The site on this octanoyltransferase posed a mixed chemical problem. Its helices exposed hydrophobic side chains among charged ones, so a binder had to cover the greasy surface without leaving buried charges unpaired. The binder was a nanobody, and all structures and binding outcomes described here came from computation rather than measurement.

Target: MNIIIRNLGICNWLGIEEKMIKFTKNRSFNTSDELWCLEHYPVFTYGVLEKKKYAPFIHKIPVFKSNRGGKITFHGPGQLIIYLLIDLRRKKIKFYELVNRIEILIIHILKILKISSYTKKKHPGIYVKKKKICSLGFRIINGCSLHGISLNVNMDLKPFNFISPCGNKKIKMTQIKNFKKNITIKNVQEIFIKNFYILFNY

Starting nanobody: QVQLVESGGGLVQAGGSLRLSCVVSGSISSDSLMGWYRQAPGKQRELVAAIFSGGRPVYVDSVKGRFTISKDNAKKTVYLQMNSLKPEDTADYFCNLLTKDGGARDVWGQGTQVTVSS

This is the structural model for those sequences.
């Protein structure tokens, strides 16, 4: 069974979430799985676990509510977004397995880039030297996943300072550029896709 | 501290079979990936097959249908059954354990040589 890789460039968040929800609700058992690879224009989004209410803007950056898991985060150019649109029933994997495989995949690709990383039990995400480098947030509708991961590559990290990611003001963010100069979204995406095919049996 | 010890390599004619074993000493986290990698002379080390702690095995295309990875949790051992061997399978084979917690996140064995003659 094949998976479709879509390279979408830099996208407005609202339009992409609407398309993900429509795809997920309209797909059938025979619909191919898809990975959507993209970046977003600057945006804050907060998921279903967020209890705080936010103004429509933080420092002139728009804020939207999302149906994904998790709390508030920031997206912007230089952050690799991978949305995973997978029929988990057809793959015969549970949501826990999806999350575990993606976490292992991110750690594996960072190791290929010579960056040691790990997860924490009480603080979701992938960490390098106590700083978060990748955020995960998923939703499952009718046994099919949507949303996915945001991996910090070569972005402006300052907007993270205007929020408390995962409800913790002390969490510091990092990115691949801090450890590997001249890294691009394309380089990281290629490494991710190659290893995704292997670890997910596509 | 985790250690990995490979065994089962050797010389075999094309079309033959070998079974590699990787014994793990120490504790293994429940959320891990164990796998076999190989490195031919002058080439980069590449994944051959892997198995998630609670998941099914995965294989690269060049070995699908010929190689089988399995594990025995009681013996803390991962096996690679290699059938229908080809000269292109000649390489040093390495066992790897990758975990996602702060423990033994990336552990390698010393390797075992597989040579497939034509």
């Amino acid at each position: 069974m094949n998976i479709i890789i879509r390279n979408l460039g830099i996208c407005n968040w609202l339009g992409i979430e609407e398309k993900m929800i429509k795809f997920t609700k309209n797909r059938s058992f025979n619909t191919s799985d898809e990975l959507w690879c993209l970046e977003h224009y600057p945006v804050f989004t907060y998921g279903v676990l967020e209890k705080k209410k936010y103004a429509p803007f933080i420092h002139k950056i728009p804020v939207f509510k999302s149906n994904r898991g998790g709390k508030i985060t920031f997206h912007g150019p230089g952050q690799l977004i991978i949305y995973l649109l997978i029929d988990l029933r057809r793959k015969k994997i549970k949501f826990y397995e999806l999350v575990n495989r993606i976490e292992i995949l991110i750690i594996h690709i960072l190791k290929i880039l010579k960056i040691s990383s790990y997860t924490k039990k009480k603080h979701p995400g992938i960490y390098v030297k106590k700083k978060k480098i990748c955020s995960l947030g998923f939703r499952i509708i009718n046994g099919c996943s949507l949303h996915g991961i945001s991996l910090n590559v070569n972005m402006d990290l300052k907007p993270f300072n205007f929020i408390s990611p995962c409800g913790n003001k002390k969490i510091k963010m990092t990115q691949i550029k801090n450890f590997k100069k001249n890294i691009t979204i394309k380089n990281v995406q290629e490494i991710f896709i190659k290893n995704f095919y292997i670890l997910f049996n596509y | 501290q985790v250690q990995l010890v490979e065994s089962g390599g050797g010389l075999v004619q094309a079309g033959g079979s070998l079974r590699l074993s990787c014994v793990v000493s120490g504790s293994i986290s429940s959320d891990s990936l164990m796998g076999w990698y190989r490195q031919a002379p002058g080439k980069q080390r590449e994944l051959v097959a892997a198995i998630f702690s609670g998941g099914r095995p995965v294989y690269v295309d060049s070995v699908k249908g010929r190689f089988t990875i399995s594990k025995d949790n009681a013996k803390k051992t991962v096996y690679l059954q290699m059938n229908s061997l080809k000269p292109e399978d000649t390489a040093d084979y390495f066992c790897n354990l990758l975990t996602k917690d702060g423990g033994a996140r990336d552990v390698w064995g010393q390797g075992t040589q597989v040579t497939v003659s034509s």

Residues are numbered sequentially along each chain, not by antibody convention. Each trial was compared with the parent sequence, the best design up to that point.

## Trial 1: Arg105

Serine went in place of Arg105, a CDR3 residue with no lasting target contact. Computed binding went up, and the mutation was kept. Serine made no steady contact either, so the contacts did not explain the gain.

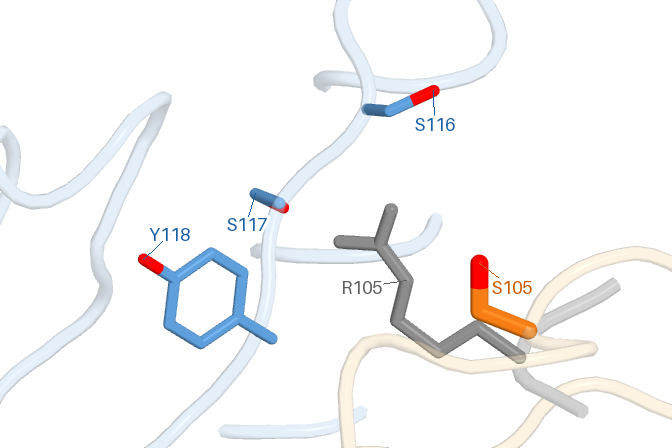
Serine in place of Arg105 near target Ser116, Ser117 and Tyr118, with the old side chain gray, the new one orange and target residues blue. The close-ups each come from a single predicted structure, whose polar contacts are dashed; the text follows the consensus of the predictions, so the two can differ.

## Trial 2: Asp31 and Arg56

This trial combined isoleucine in place of Asp31 (CDR1) with asparagine in place of Arg56 (CDR2). Asp31 had rested against target Asn100, while Arg56 had hydrogen-bonded to the target's Lys92 backbone and pressed against its Arg101. The pair came out ahead in the prediction, and both were carried forward.

Ile31 found no stable partner, and Asn56 only grazed Arg101. Binder Ser32 and Leu98 gained contact with target Ile104, while binder Asp106 stopped packing against target Lys111. Relief of repulsion between the arginines was a plausible cause, but neither mutation was tested alone.

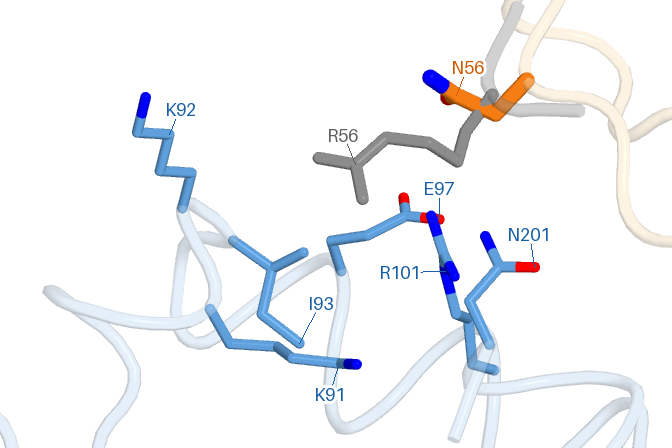
Asparagine in place of Arg56, with target residues including Lys92 and Arg101.

## Trial 3: Lys100

Leucine was tried in place of Lys100 in CDR3. The lysine had formed a salt bridge with target Glu103, hydrogen-bonded to target Asn100 and lain against Ile104, Ile107 and Thr119, with backbone hydrogen bonding to that threonine. Predicted affinity fell sharply. The nanobody could no longer be placed with confidence, which suggested that a purely hydrophobic side chain was insufficient here.

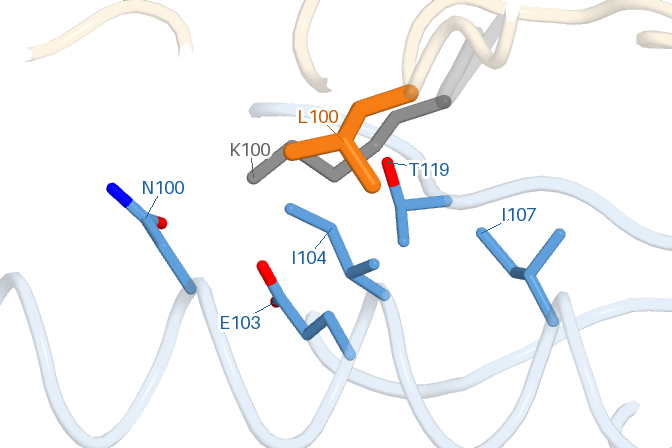
Leucine in place of Lys100, with target Asn100, Glu103, Ile104, Ile107 and Thr119.

## Trial 4: Asn96

The mutation was tyrosine in place of Asn96, a CDR3 residue hydrogen-bonded to target Lys111. Computed binding held about level, and asparagine stayed. The ring leaned on target His108, which also gained a hydrogen bond from binder Tyr37, while the backbone of binder Leu97 bonded to Lys111. These contacts may have offset the lost bond.

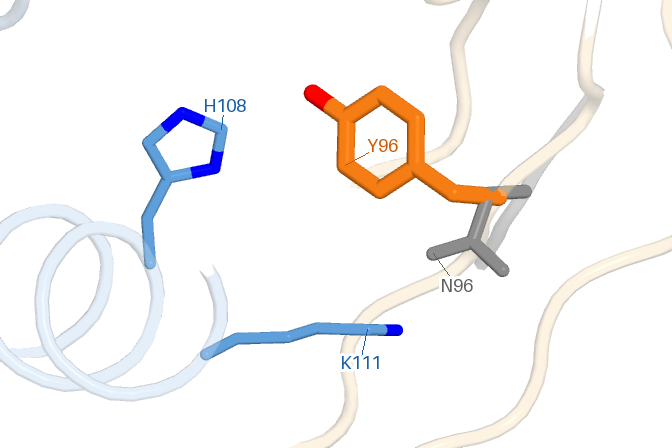
Tyrosine in place of Asn96, beside target His108 and Lys111.

## Trial 5: Phe52

Proline went in place of Phe52, whose ring extended from CDR2 onto target Arg101, Ile104 and Leu199. The modelled interface deteriorated severely. No reliable binding arrangement emerged, probably because proline removed the broad aromatic surface, distorted the backbone, or both.

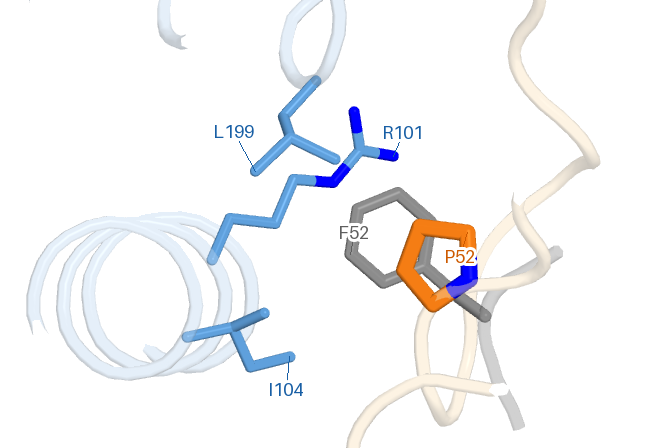
Proline in place of Phe52, with target Arg101, Ile104 and Leu199.

## Trial 6: Pro57

Alanine was put in place of Pro57, which had only brushed target Asn201 from CDR2. The variant came out behind in the prediction. Alanine had no persistent contact, and so small a difference left the loss largely unexplained.

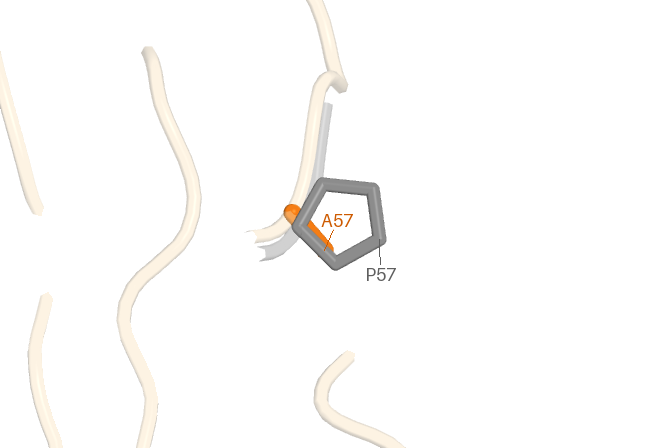
Alanine in place of the binder's Pro57.

## Trial 7: Asp106

In CDR3, threonine went in place of Asp106, which had hydrogen-bonded to target Ser116. Computed binding went down. Threonine merely skimmed target Lys111 and Ser116, although binder Tyr37 gained a hydrogen bond to target His108. Losing the Ser116 bond, or the negative charge near Lys111, may have been responsible.

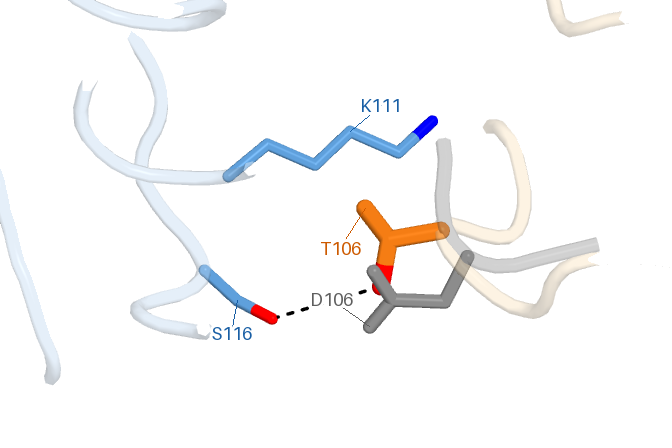
Threonine in place of Asp106, near target Lys111 and Ser116.

## Trial 8: Leu33 and Lys100

Glycine in place of Leu33 (CDR1) was paired with arginine in place of Lys100 (CDR3). Both old residues had touched target Ile104, and the lysine also held target Asn100, Glu103, Ile107 and Thr119. Predicted affinity fell steeply.

Gly33 made no steady contact. Arg100 preserved the salt bridge and hydrogen bonds but left Ile104 and Ile107. Binder Ser32 and Leu98 also lost contact with those isoleucines, respectively, and binder Asn96 lost its bond to target Lys111. Poorer hydrophobic coverage was the likely cause, though neither mutation could be blamed individually.

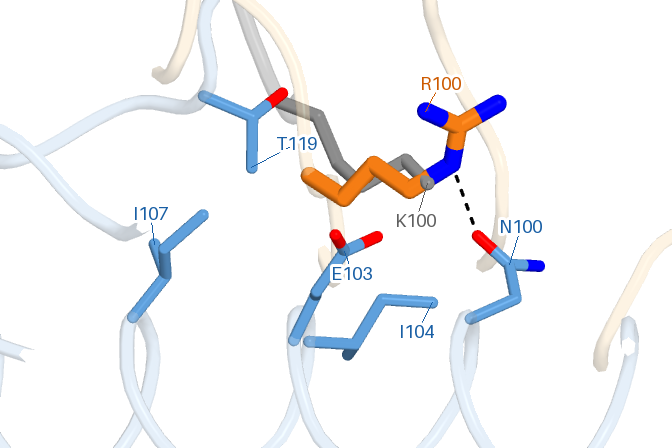
Arginine in place of Lys100, with target Asn100, Glu103, Ile104, Ile107 and Thr119.

## Trial 9: Val58

Glycine was tried in place of Val58, a CDR2 residue seated against target Ile198 and Leu199. The modelled interface improved, and the mutation joined the parent sequence. Gly58 scarcely reached Ile198, but binder Leu33 now met Leu199, and binder Asn56 lay against target Arg101 and hydrogen-bonded to it. Removing the side chain may have let neighbours settle closer, even as binder Leu98 left target Ile104.

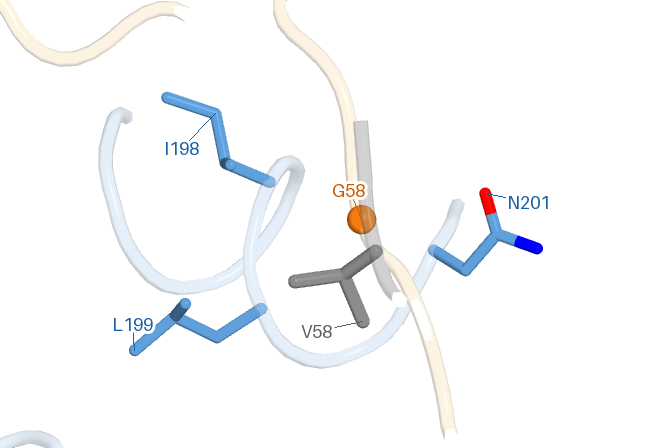
Glycine in place of Val58, with target Ile198, Leu199 and Asn201.

## Trial 10: Phe52

Leucine went in place of Phe52, which still covered target Arg101, Ile104 and Leu199. Predicted affinity fell. Leucine kept Arg101 and Ile104 but missed Leu199, and binder Asn56 let go of Arg101. New polar links from binder Tyr37 to target His108 and binder Glu46 to target Lys194 apparently could not make up for the shorter reach.

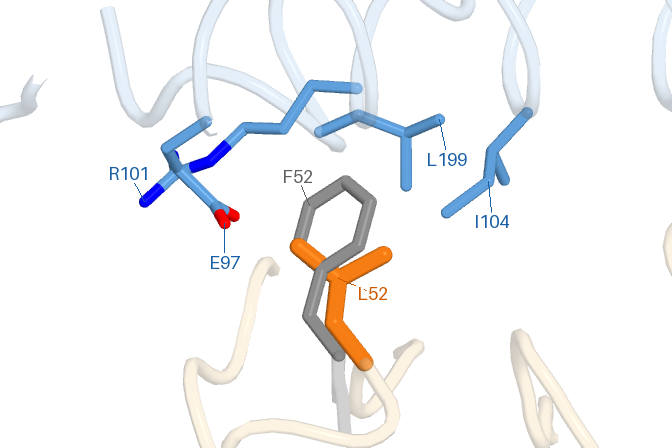
Leucine in place of Phe52, with target Glu97, Arg101, Ile104 and Leu199.

## Trial 11: Ser105

Arginine returned in place of Ser105, which by now touched target Lys111 and bonded to it through the binder's backbone. Computed binding was essentially unchanged, so serine remained. Arginine kept that bond, lay along target Ser116, Ser117 and Tyr118, and hydrogen-bonded to the Ser117 backbone, while binder Tyr37 came away from target His108. Serine's earlier advantage thus seemed to depend on the surrounding sequence.

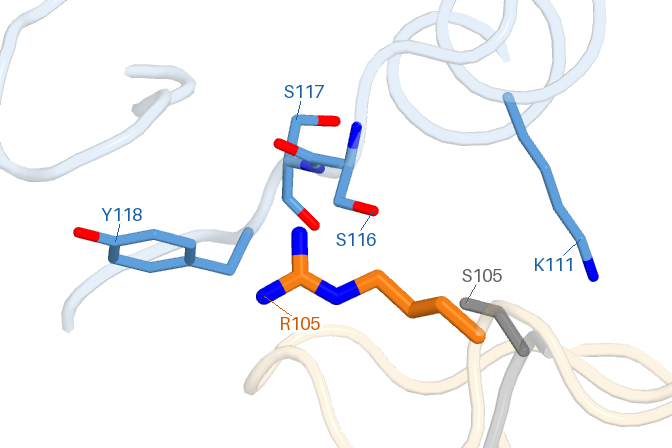
Arginine in place of Ser105, with target Lys111, Ser116, Ser117 and Tyr118.

## Trial 12: Phe52

Tyrosine in place of Phe52 added a hydroxyl to the ring lying on target Arg101, Ile104 and Leu199. In the prediction, this design came out behind. The ring kept its partners and hydrogen-bonded to the Leu199 backbone, and the binder's framework gained contacts with target His108 and Lys194. However, binder Asn56 lost Arg101, and binder Lys100 no longer packed against target Glu103. Accommodating the hydroxyl may have shifted the interface.

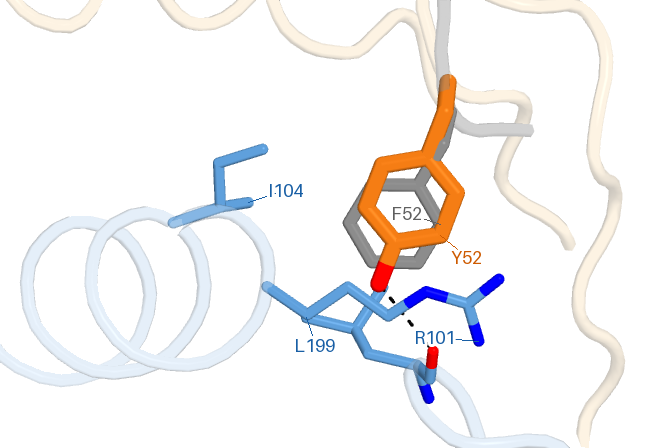
Tyrosine in place of Phe52, with target Arg101, Ile104 and Leu199.

## Trial 13: Gly58

Asparagine was put in place of Gly58, which had only faint contact with target Ile198. The modelled interface deteriorated. Asn58 nestled against target Ile198 and Asn201, hydrogen-bonding to the latter, but binder Asn56 lost its hold on target Arg101. As with valine, a side chain here seemed to hinder its neighbours' fit.

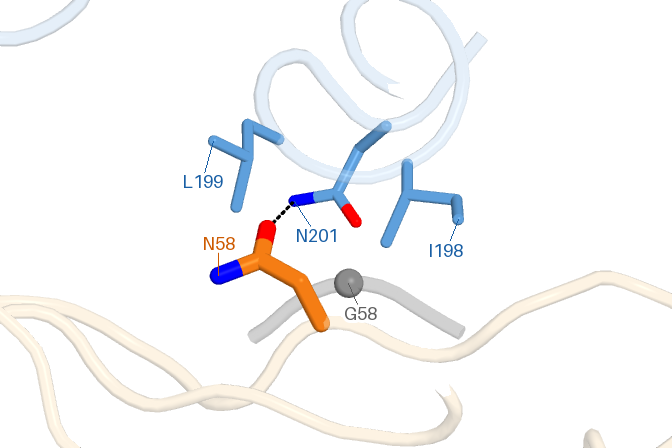
Asparagine in place of Gly58, with target Ile198, Leu199 and Asn201.

## Trial 14: Pro57

Threonine went in place of Pro57, still in glancing contact with target Asn201. Predicted affinity hardly moved, and proline was retained. Threonine's backbone hydrogen-bonded to Asn201, perhaps balancing the loss of binder Asn56's bond to target Arg101 and binder Lys100's packing against target Glu103.

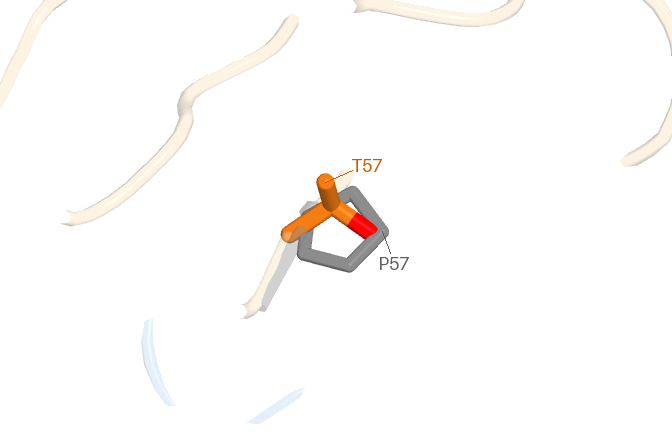
Threonine in place of the binder's Pro57.

## Trial 15: Ser105

The mutation was threonine in place of Ser105, the CDR3 residue resting on target Lys111. Computed binding stayed about the same, leaving the parent sequence unchanged. Threonine lost the packing but preserved the backbone hydrogen bond to Lys111, which suggested that the side chain mattered little in this setting.

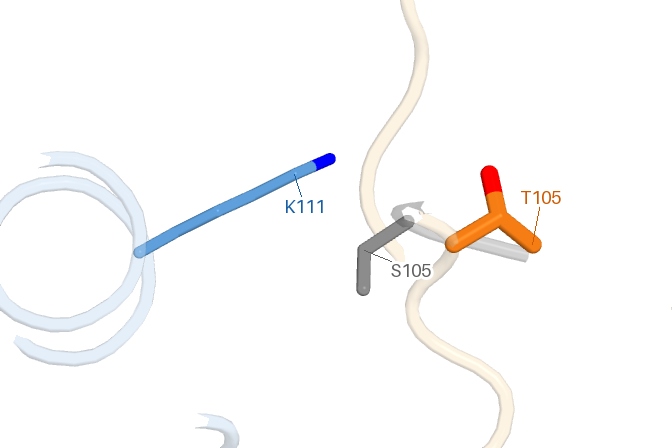
Threonine in place of Ser105, beside target Lys111.

## The resulting design

The best design came from trial 9 and carried Ile31, Asn56, Gly58 and Ser105. It came out far ahead of the starting nanobody in the prediction, with a confidently modelled interface.

Final nanobody: QVQLVESGGGLVQAGGSLRLSCVVSGSISSISLMGWYRQAPGKQRELVAAIFSGGNPGYVDSVKGRFTISKDNAKKTVYLQMNSLKPEDTADYFCNLLTKDGGASDVWGQGTQVTVSS

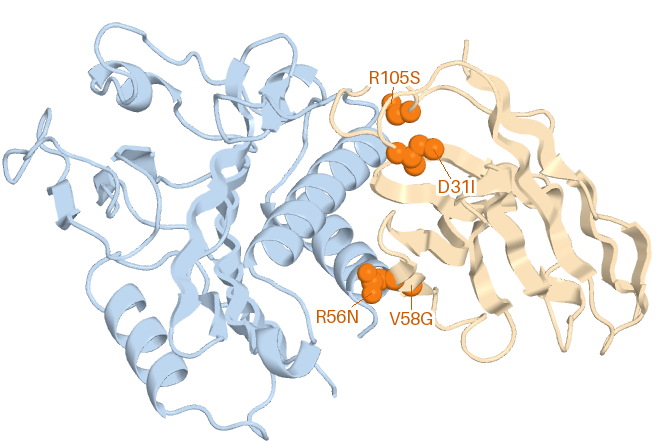
The final complex, with the target pale blue, the binder pale orange and side chains that differ from the start as orange spheres.

## What this target wanted

The predictions favored hydrophobic coverage of target Ile104, Ile107, Ile198 and Leu199, supplied by binder Leu33, Phe52 and Leu98 and framework Leu47 and Val60. Binder position 52 did best with phenylalanine's plain aromatic ring. Position 100 suited lysine, whose hydrocarbon stem covered isoleucines while its charge paired with target Glu103. The predictions also favored glycine at 58, aspartate over threonine at 106 and, less certainly, neutral Asn56 beside target Arg101.

Binder position 96 tolerated tyrosine, and 105 eventually accepted arginine or threonine. The choices to avoid, by prediction, were proline, leucine or tyrosine at 52, alanine at 57, valine or asparagine at 58, leucine at 100, and Gly33 combined with Arg100.